# Nanobody mutations against a Limosilactobacillus lipoprotein

The target is a lipoprotein from Limosilactobacillus, possibly a single domain of it.

Target sequence: MIIIAGCQNRQSVKVAYQNANQVQTALNQNKQLNGKYVKIKVTSVVTNDNYGYVMKSNDDDQQLRFVSKEKPKVKSGQTVTLKISSVEGNLGTYIIRYRNLTIN

Starting nanobody, numbered sequentially: QVQLQQSGGGLVQAGGSLRLSCAASGRTAFINILGWFRQAPGKEREFVGGINFSEDKTTYADSVRGRFTISRDDAKATVYLQMNSLKPEDTAVYYCATKLGSGTSYAESALTIWGQGTQVTVSS

Predicted complex (target, then binder):
């Protein structure tokens, strides 16, 4: 949980993972991420016939694919916070479904 | 931490088709490539083709290009080798192979995880 000290009339979400590398490390350690908020920098958004829209993070080829049927309102280079709904492992990738996408 | 289980071989007449399956289990998100190899009696094992999962890209040896197609079913963590227009010279034990990590080399020495092999016999 990220708390801004002294602000009682603000709601904040606890961000469990602060970047895509932390998310990938946690998944590689077989940790359960469903329901957790994570922060990632979006490097591209592409389309896929099976998943709809795919957000990718970091410039390097990453195992993470954040997927949604609706086009995410995000531009390349922006950092977002999202709540993980589910994670499945495919050949070579983690397919991550999410909700509550917000631009930081 | 990844295991490969093969199936789908058998005996077929020249001109026929077979589909081989290579089902991966374990930490399948940790692999990036999978290669197909074959070894005929008295011959060295040779590369047939491969798939790069992150790029969704396939490559093939010249001897099978146009006749063999590699595909994937992510829900089953399975890679297929569709072999069409089979010839007697395609007779071999076929293997699928991979490695953990992000490497892209299909060199036999780079691949450390191998399926058990599937016999394909093409009669004339």
């Amino acid at each position: 949980m990220i708390i801004i000290a002294g602000c009682q009339n603000r709601q904040s979400v606890k961000v469990a993972y602060q970047n895509a590398n932390q998310v990938q490390t946690a998944l590689n350690q077989n940790k359960q991420l469903n329901g957790k908020y994570v922060k990632i920098k979006v490097t591209s958004v592409v389309t896929n016939d099976n998943y709809g829209y795919v957000m990718k993070s970091n410039d390097d080829d990453q195992q993470l694919r954040f997927v949604s049927k609706e086009k995410p309102k995000v531009k390349s280079g922006q950092t977002v916070t999202l709540k993980i709904s589910s994670v499945e492992g495919n050949l070579g990738t983690y397919i991550i479904r999410y909700r509550n996408l917000t631009i930081n | 931490q990844v295991q490969l289980q093969q199936s789908g071989g058998g005996l077929v007449q020249a001109g026929g088709s077979l589909r081989l399956s290579c089902a991966a289990s374990g930490r399948t998100a940790f692999i990036n490539i999978l290669g197909w190899f074959r070894q005929a009696p008295g011959k060295e094992r040779e590369f047939v083709g491969g798939i790069n999962f992150s790029e969704d890209k396939t490559t093939y040896a010249d001897s099978v290009r146009g006749r063999f197609t590699i595909s994937r079913d992510d829900a089953k963590a399975t890679v297929y080798l569709q072999m069409n227009s089979l010839k007697p010279e395609d007779t071999a034990v076929y293997y699928c192979a991979t490695k953990l990590g992000s490497g892209t080399s299909y060199a036999e020495s780079a691949l450390t995880i191998w399926g058990q092999g599937t016999q394909v016999t093409v009669s004339s």

All structures and binding changes here come from computational prediction, not from laboratory measurement.

Mutant 1. K99→R and A107→S alter CDR3, where neither original residue holds a steady contact with the target. The mutant is predicted to bind about as well as the starting design, which stays the reference, meaning the best design so far. The new side chains make no lasting contact either, which probably explains the indifference.

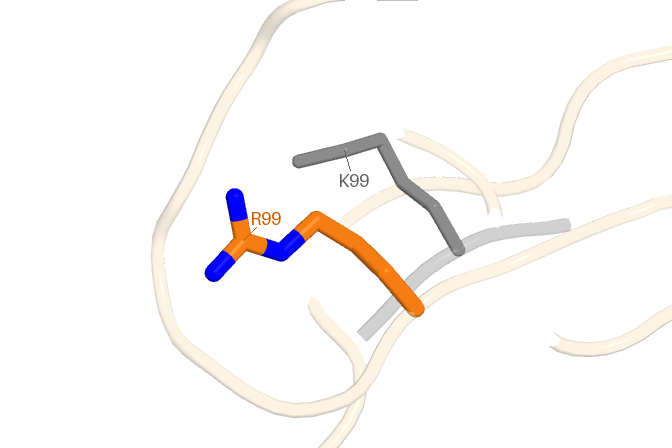
K99→R, with no target residue near enough to draw; close-ups show the old side chain in gray, the new one in orange and target residues in blue. Here and below, any dashes link polar atoms that lie close in one sampled model; only those that persist from model to model count as bonds in the text.

Mutant 2. A29→L in CDR1 comes with F53→R in CDR2. A29 rests on target T93 and Y94 and has a backbone hydrogen bond to target Q63, while F53 lies against target L91. Per the model, the pair probably impairs recognition, and it is dropped. No reliable binding pose emerges. Leucine may crowd the alanine's site, or charged arginine may be a poor partner for hydrophobic target L91.

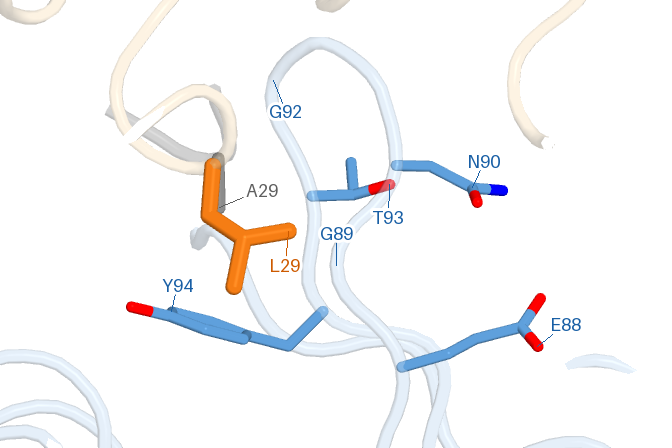
A29→L, overlaid on the reference pose, with target G89, N90, G92, T93 and Y94.

Mutant 3. F30→T replaces a CDR1 ring that contacts target N28 and Y94. It would seem that predicted affinity ends up higher, and this mutant becomes the reference. T30 keeps the contact with target N28 but gives up Y94. Binder A29 now reaches target G89, and binder F53 reaches target G92. The smaller side chain plausibly lets the loops settle closer to the target's G89–Y94 turn.

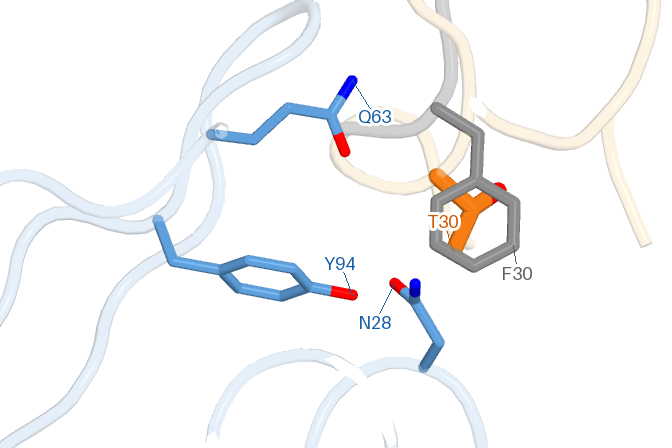
F30→T with target N28, Q63 and Y94.

Mutant 4. F53→T and E55→P both change CDR2, where F53 covers target L91 and G92 and E55 only grazes target D60. Predicted affinity drops sharply, so the reference stands. The model cannot place the nanobody with confidence. Threonine offers less hydrophobic surface and proline constrains the backbone, so either could be responsible.

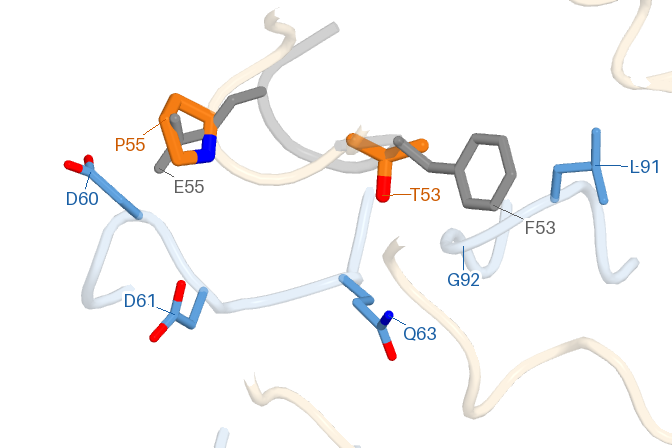
F53→T and E55→P, overlaid on the reference pose, with target D60, D61, Q63, L91 and G92.

Mutant 5. T28→N changes a CDR1 residue that leans on target L91 and hydrogen-bonds backbone to backbone with target G92. This is predicted to be a much worse binder than the reference and is set aside. Its pose is uncertain, leaving no contacts to explain the loss, though asparagine does lack threonine's methyl group and β-branching.

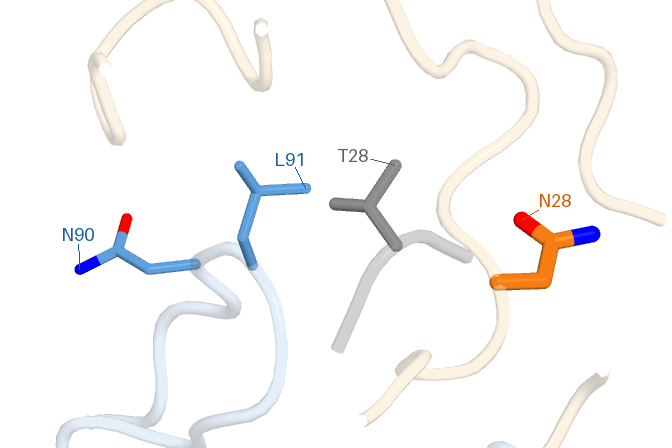
T28→N, overlaid on the reference pose, with target N90 and L91.

Mutant 6. T28→N is combined with A29→G. T28 engages target L91 and G92, while A29 now sits against target G89 and Y94 and pairs its backbone with target N90. Per the model, recognition probably suffers, and neither mutation is kept. There is no dependable pose. Glycine removes a packing methyl group, but T28→N alone already lowers the prediction, so glycine's part is unknown.

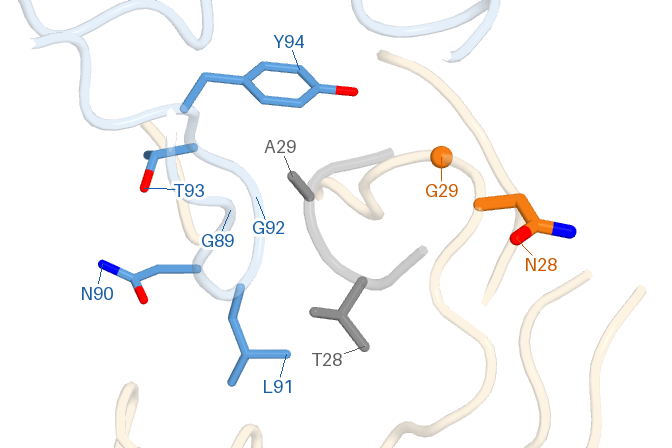
A29→G and T28→N, overlaid on the reference pose, with target G89 through Y94.

Mutant 7. A29→N and E55→D replace the alanine beside target G89, N90 and Y94 and the glutamate that brushes target D60. Predicted affinity appears far lower, and the reference is unchanged. The model finds no convincing arrangement. A larger, polar group in the alanine's site is a likely cause, although aspartate near the target's acidic D59–D61 loop may contribute.

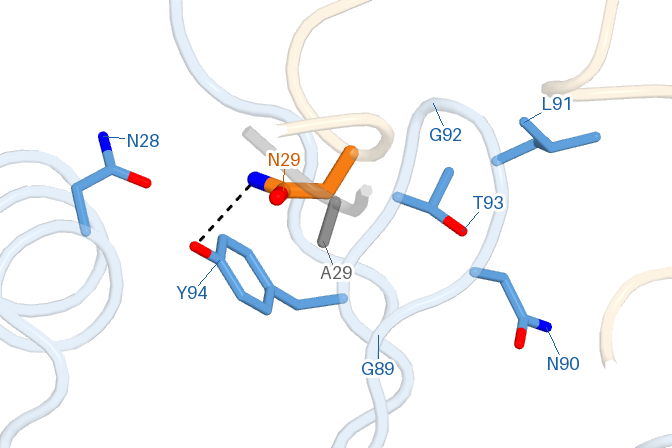
A29→N with target N28 and G89 through Y94.

Mutant 8. I31→L alters a CDR1 residue whose contact is a backbone-to-backbone hydrogen bond with target G92. Predicted affinity goes down, and I31 stays. No trustworthy pose results. Leucine has the same backbone groups available, so the contacts do not explain the decline.

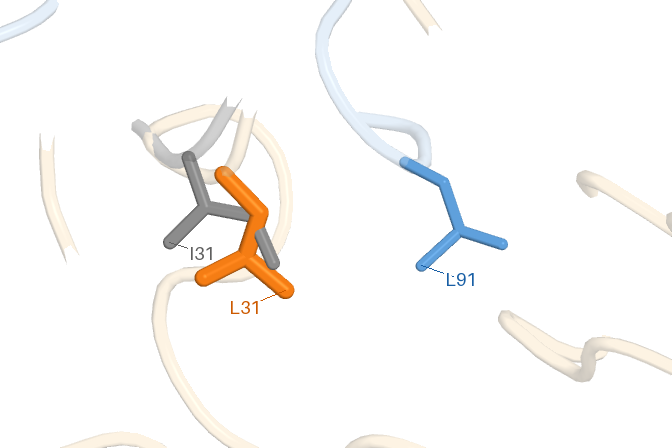
I31→L with target L91.

Mutant 9. A29→S and F53→T put hydroxyl groups where A29 meets target G89, N90 and Y94 and where F53 meets target L91 and G92. The mutant is modelled as a far poorer binder and is discarded. Its placement is unresolved. Both mutations make packing surfaces more polar, which may be the problem, but their effects cannot be separated.

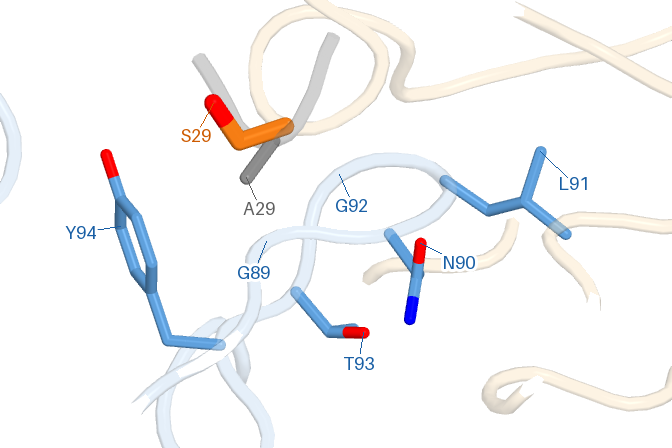
A29→S with target G89 through Y94.

Mutant 10. T28→N is paired with E55→R, changing the threonine at target L91 and G92 and the glutamate at the edge of target D60. Per the model, recognition probably stays intact, and the reference is retained. Binder N28 lies against target N90 and hydrogen-bonds to the backbone of target L91 and G92, while binder A29 loses its bond to target N90. R55 finds no steady partner. Removing a negative charge near the acidic loop might offset the cost of T28→N, though no direct contact shows this.

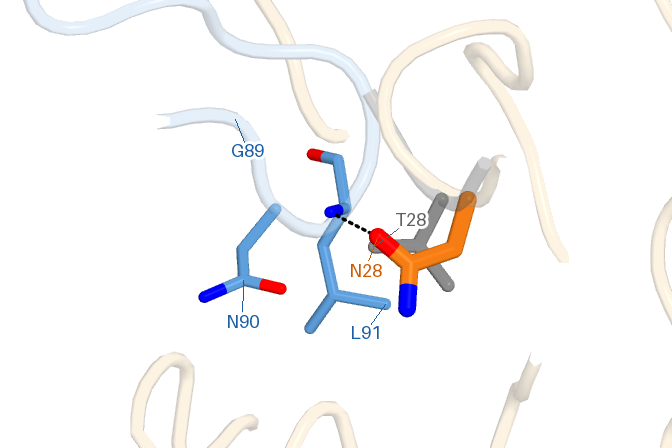
T28→N with target G89, N90 and L91.

Mutant 11. S54→G removes the side chain of a CDR2 residue whose backbone hydrogen-bonds to target R65. It would seem to leave predicted affinity about where it was, and it is not adopted. G54 only skims target Q62 and R65, and binder R27 loses contact with target N28. The serine apparently contributes little in this reference.

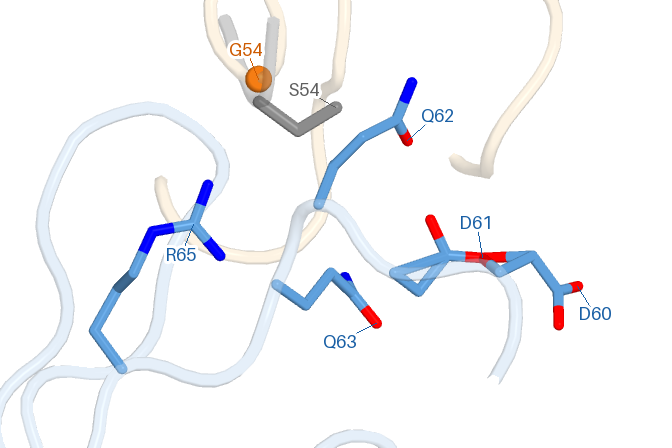
S54→G with target D60 through Q63 and R65.

Mutant 12. A29→T is the sole mutation, at the alanine that fits against target G89 and Y94 and bonds to the backbone of target N90. Predicted affinity falls, so A29 remains. The pose is again uncertain. This isolates position 29 and suggests a snug site suited to a methyl group, consistent with the losses in mutants carrying leucine, glycine, asparagine or serine there.

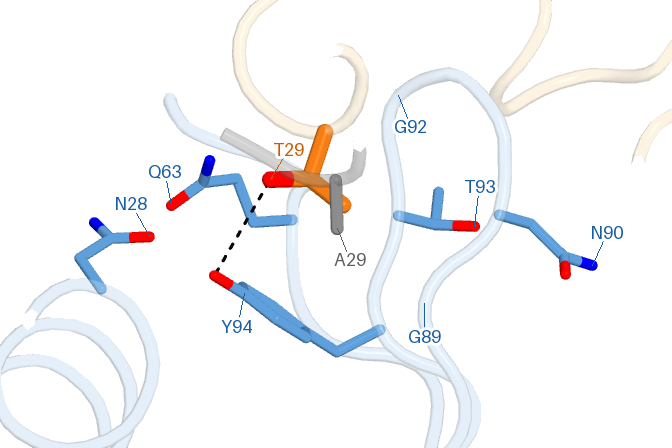
A29→T with target N28, Q63, G89, N90, G92, T93 and Y94.

Mutant 13. E55→R in CDR2 comes with S102→Y in CDR3. The original residues make only glancing contact, with target D60 and D61 respectively. The mutant is predicted to be a better binder and becomes the reference. R55 forms a salt bridge with target D61, and Y102 lies against target D61 and Q63 and hydrogen-bonds to the D61 backbone. Complementary charge and longer reach both plausibly suit this acidic loop, and neither mutation can take sole credit.

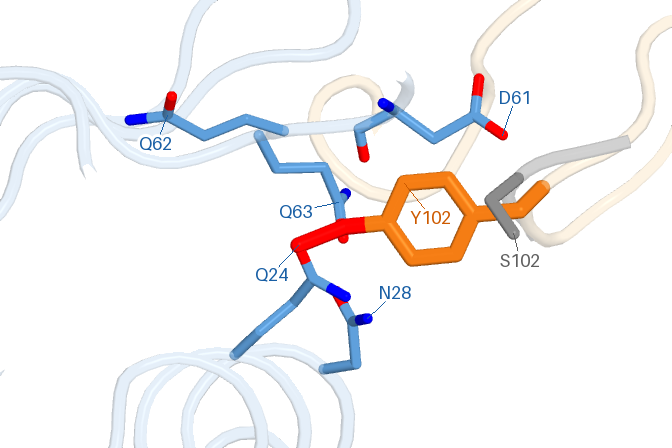
S102→Y with target Q24, N28, D61, Q62 and Q63.

Mutant 14. I31→Q and Y102→R replace the isoleucine whose backbone bonds to target G92 and the tyrosine at target D61 and Q63. Per the model, recognition is probably greatly enhanced, making this the new reference. Q31 hardly reaches target G92, but R102 hydrogen-bonds to that residue's backbone, forms a salt bridge with target D61 and rests on target Q63. Binder S54 gains contacts with target D61 and Q62, and binder R55 now bonds to the backbone of target D59. R102 may help by linking the acidic loop to the turn, although Q31 could share the credit.

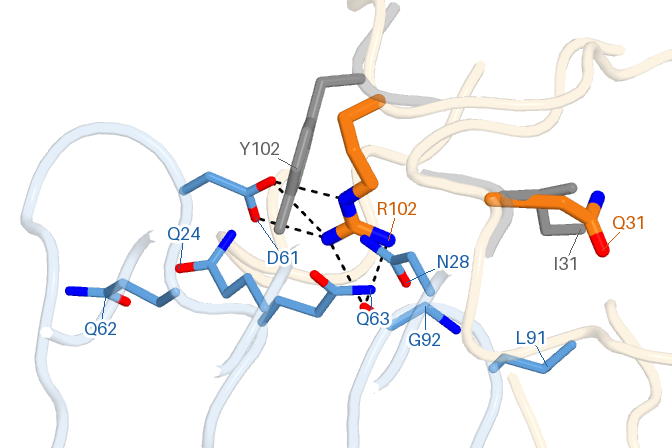
Y102→R and I31→Q with target Q24, N28, D61, Q62, Q63, L91 and G92.

Mutant 15. Q31→T and R55→F change the glutamine that grazes target G92 and the arginine bonded to the backbone of target D59. Predicted affinity seems essentially unchanged, and the reference holds. T31 is just as peripheral, while F55 lies on target D60 and Q62, and neighboring CDR2 contacts rearrange. With R102 present, a positive charge at binder position 55 appears dispensable.

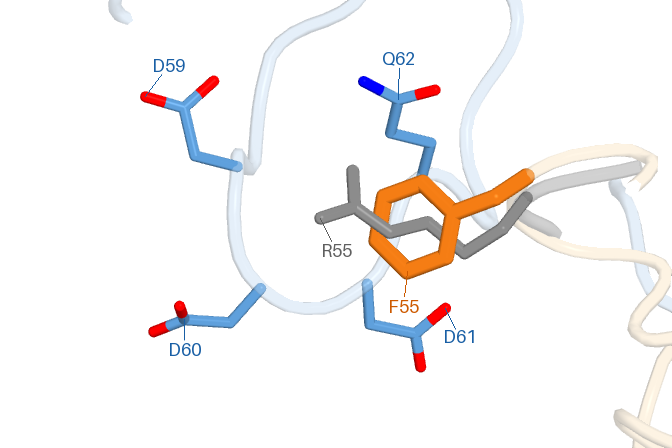
R55→F with target D59 through Q62.

Mutant 16. R102→S restores the starting residue in place of the arginine that engages target D61, Q63 and G92. Predicted affinity falls steeply, and R102 stays. Serine has no steady contact, and binder S54 loses its hold on target D61 and Q62. Binder Q31 gains a backbone bond to target G92, evidently without compensating. This single mutation supports a major role for arginine's reach and charge.

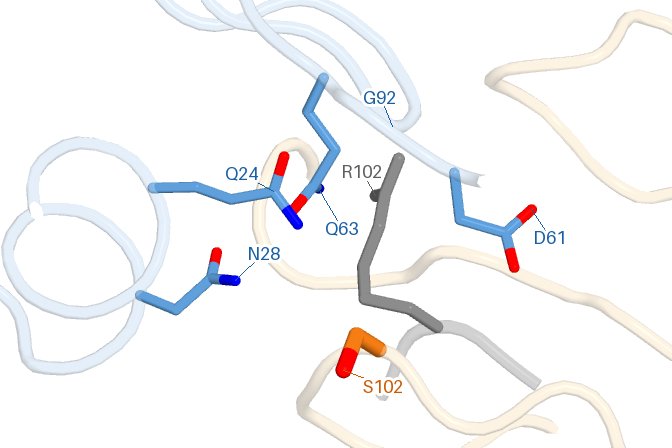
R102→S with target Q24, N28, D61, Q63 and G92.

Mutant 17. T30→F returns the starting ring to the position where threonine touches target N28. The mutant is expected to bind far worse than the reference and is not kept. No pose is well supported. Together with mutant 3, this suggests that phenylalanine is too bulky for the closer fit.

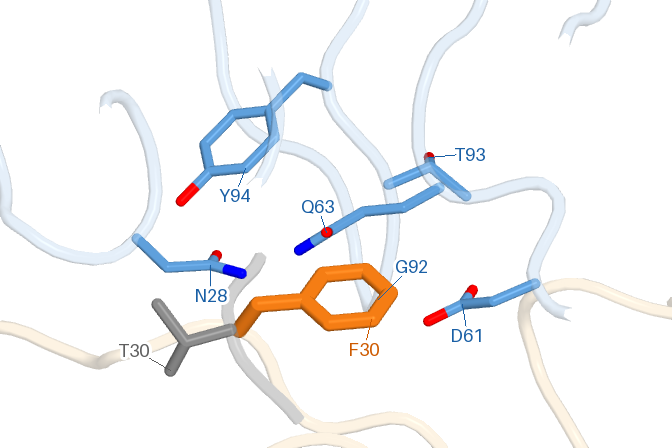
T30→F, overlaid on the reference pose, with target N28, D61, Q63, G92, T93 and Y94.

Mutant 18. R27→Y in CDR1 accompanies S54→Y in CDR2. R27 hydrogen-bonds to the backbone of target L27 and N28 at a helix end and touches target N30. S54 nestles against target D61 and Q62, with hydrogen bonds to target D61 and R65. Per the model, recognition is probably severely impaired, and the pair is dropped. The model settles on no credible pose. Losing arginine's hydrogen bonds or forcing a ring into serine's space could each account for this.

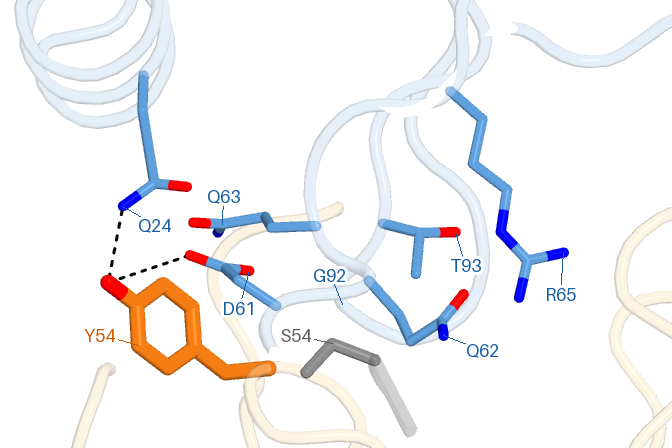
S54→Y with target Q24, D61, Q62, Q63, R65, G92 and T93.

Mutant 19. T28→N is made on the current reference, where T28 still contacts target L91 and the backbone of target G92. Predicted affinity appears far lower, so T28 remains. Asparagine preserves both contacts, but binder R27 loses target L27 and N30, and binder D56 loses a salt bridge with target R65. The cost may come from a shift in how the loops sit. R55 does not prevent it here, so the tolerance in mutant 10 seems to depend on context.

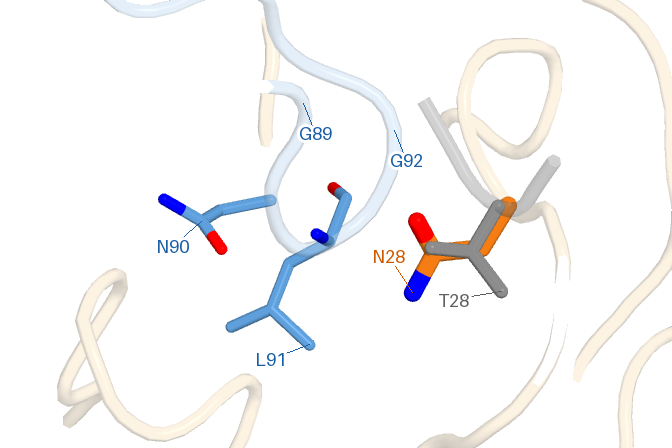
T28→N with target G89 through G92.

The best design overall is mutant 14, which carries F30→T, I31→Q, E55→R and S102→R. It has a confidently modelled interface and is predicted to bind far better than the starting nanobody.

Final sequence: QVQLQQSGGGLVQAGGSLRLSCAASGRTATQNILGWFRQAPGKEREFVGGINFSRDKTTYADSVRGRFTISRDDAKATVYLQMNSLKPEDTAVYYCATKLGRGTSYAESALTIWGQGTQVTVSS

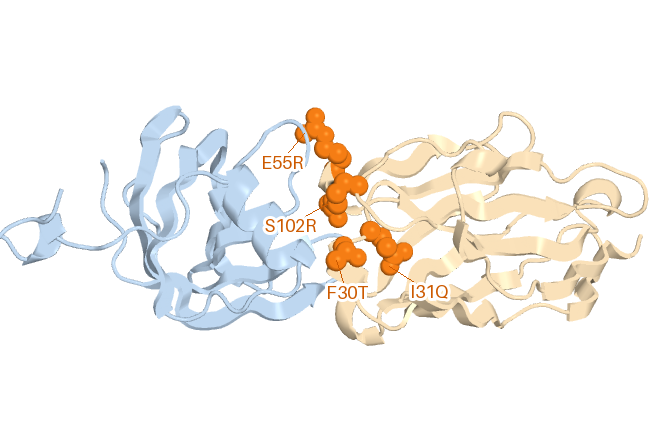
The whole final complex, with the target in pale blue, the binder in pale orange and the side chains that differ from the start as orange spheres.

The predictions favor a binder that grips both the target's G89–Y94 turn and its acidic D59–Q63 loop. At the turn, CDR1 pairs backbone with backbone and does best with compact side chains: threonine at 28, alanine at 29 and threonine at 30. Binder F53 supplies a hydrophobic face for target L91, although it is never mutated alone, and framework R72 and D74 bond to the backbone of that same target residue.

At the acidic loop, the clearest preference is for a long, positive side chain at binder position 102, where arginine spans target D61 and G92. Binder R27 at the target helix and binder D56 opposite target R65 add polar contacts whose separate worth is untested. Position 54 accepts serine or, in an earlier reference, glycine. Alongside R102, position 31 accepts glutamine or threonine and position 55 accepts arginine or phenylalanine.

The predictions argue against replacing binder A29, and against asparagine at 28, phenylalanine at 30, leucine at 31 and serine at 102. Threonine or arginine at 53, tyrosine at 27 or 54, and proline or aspartate at 55 also warrant caution, though the evidence against them comes only from paired mutations.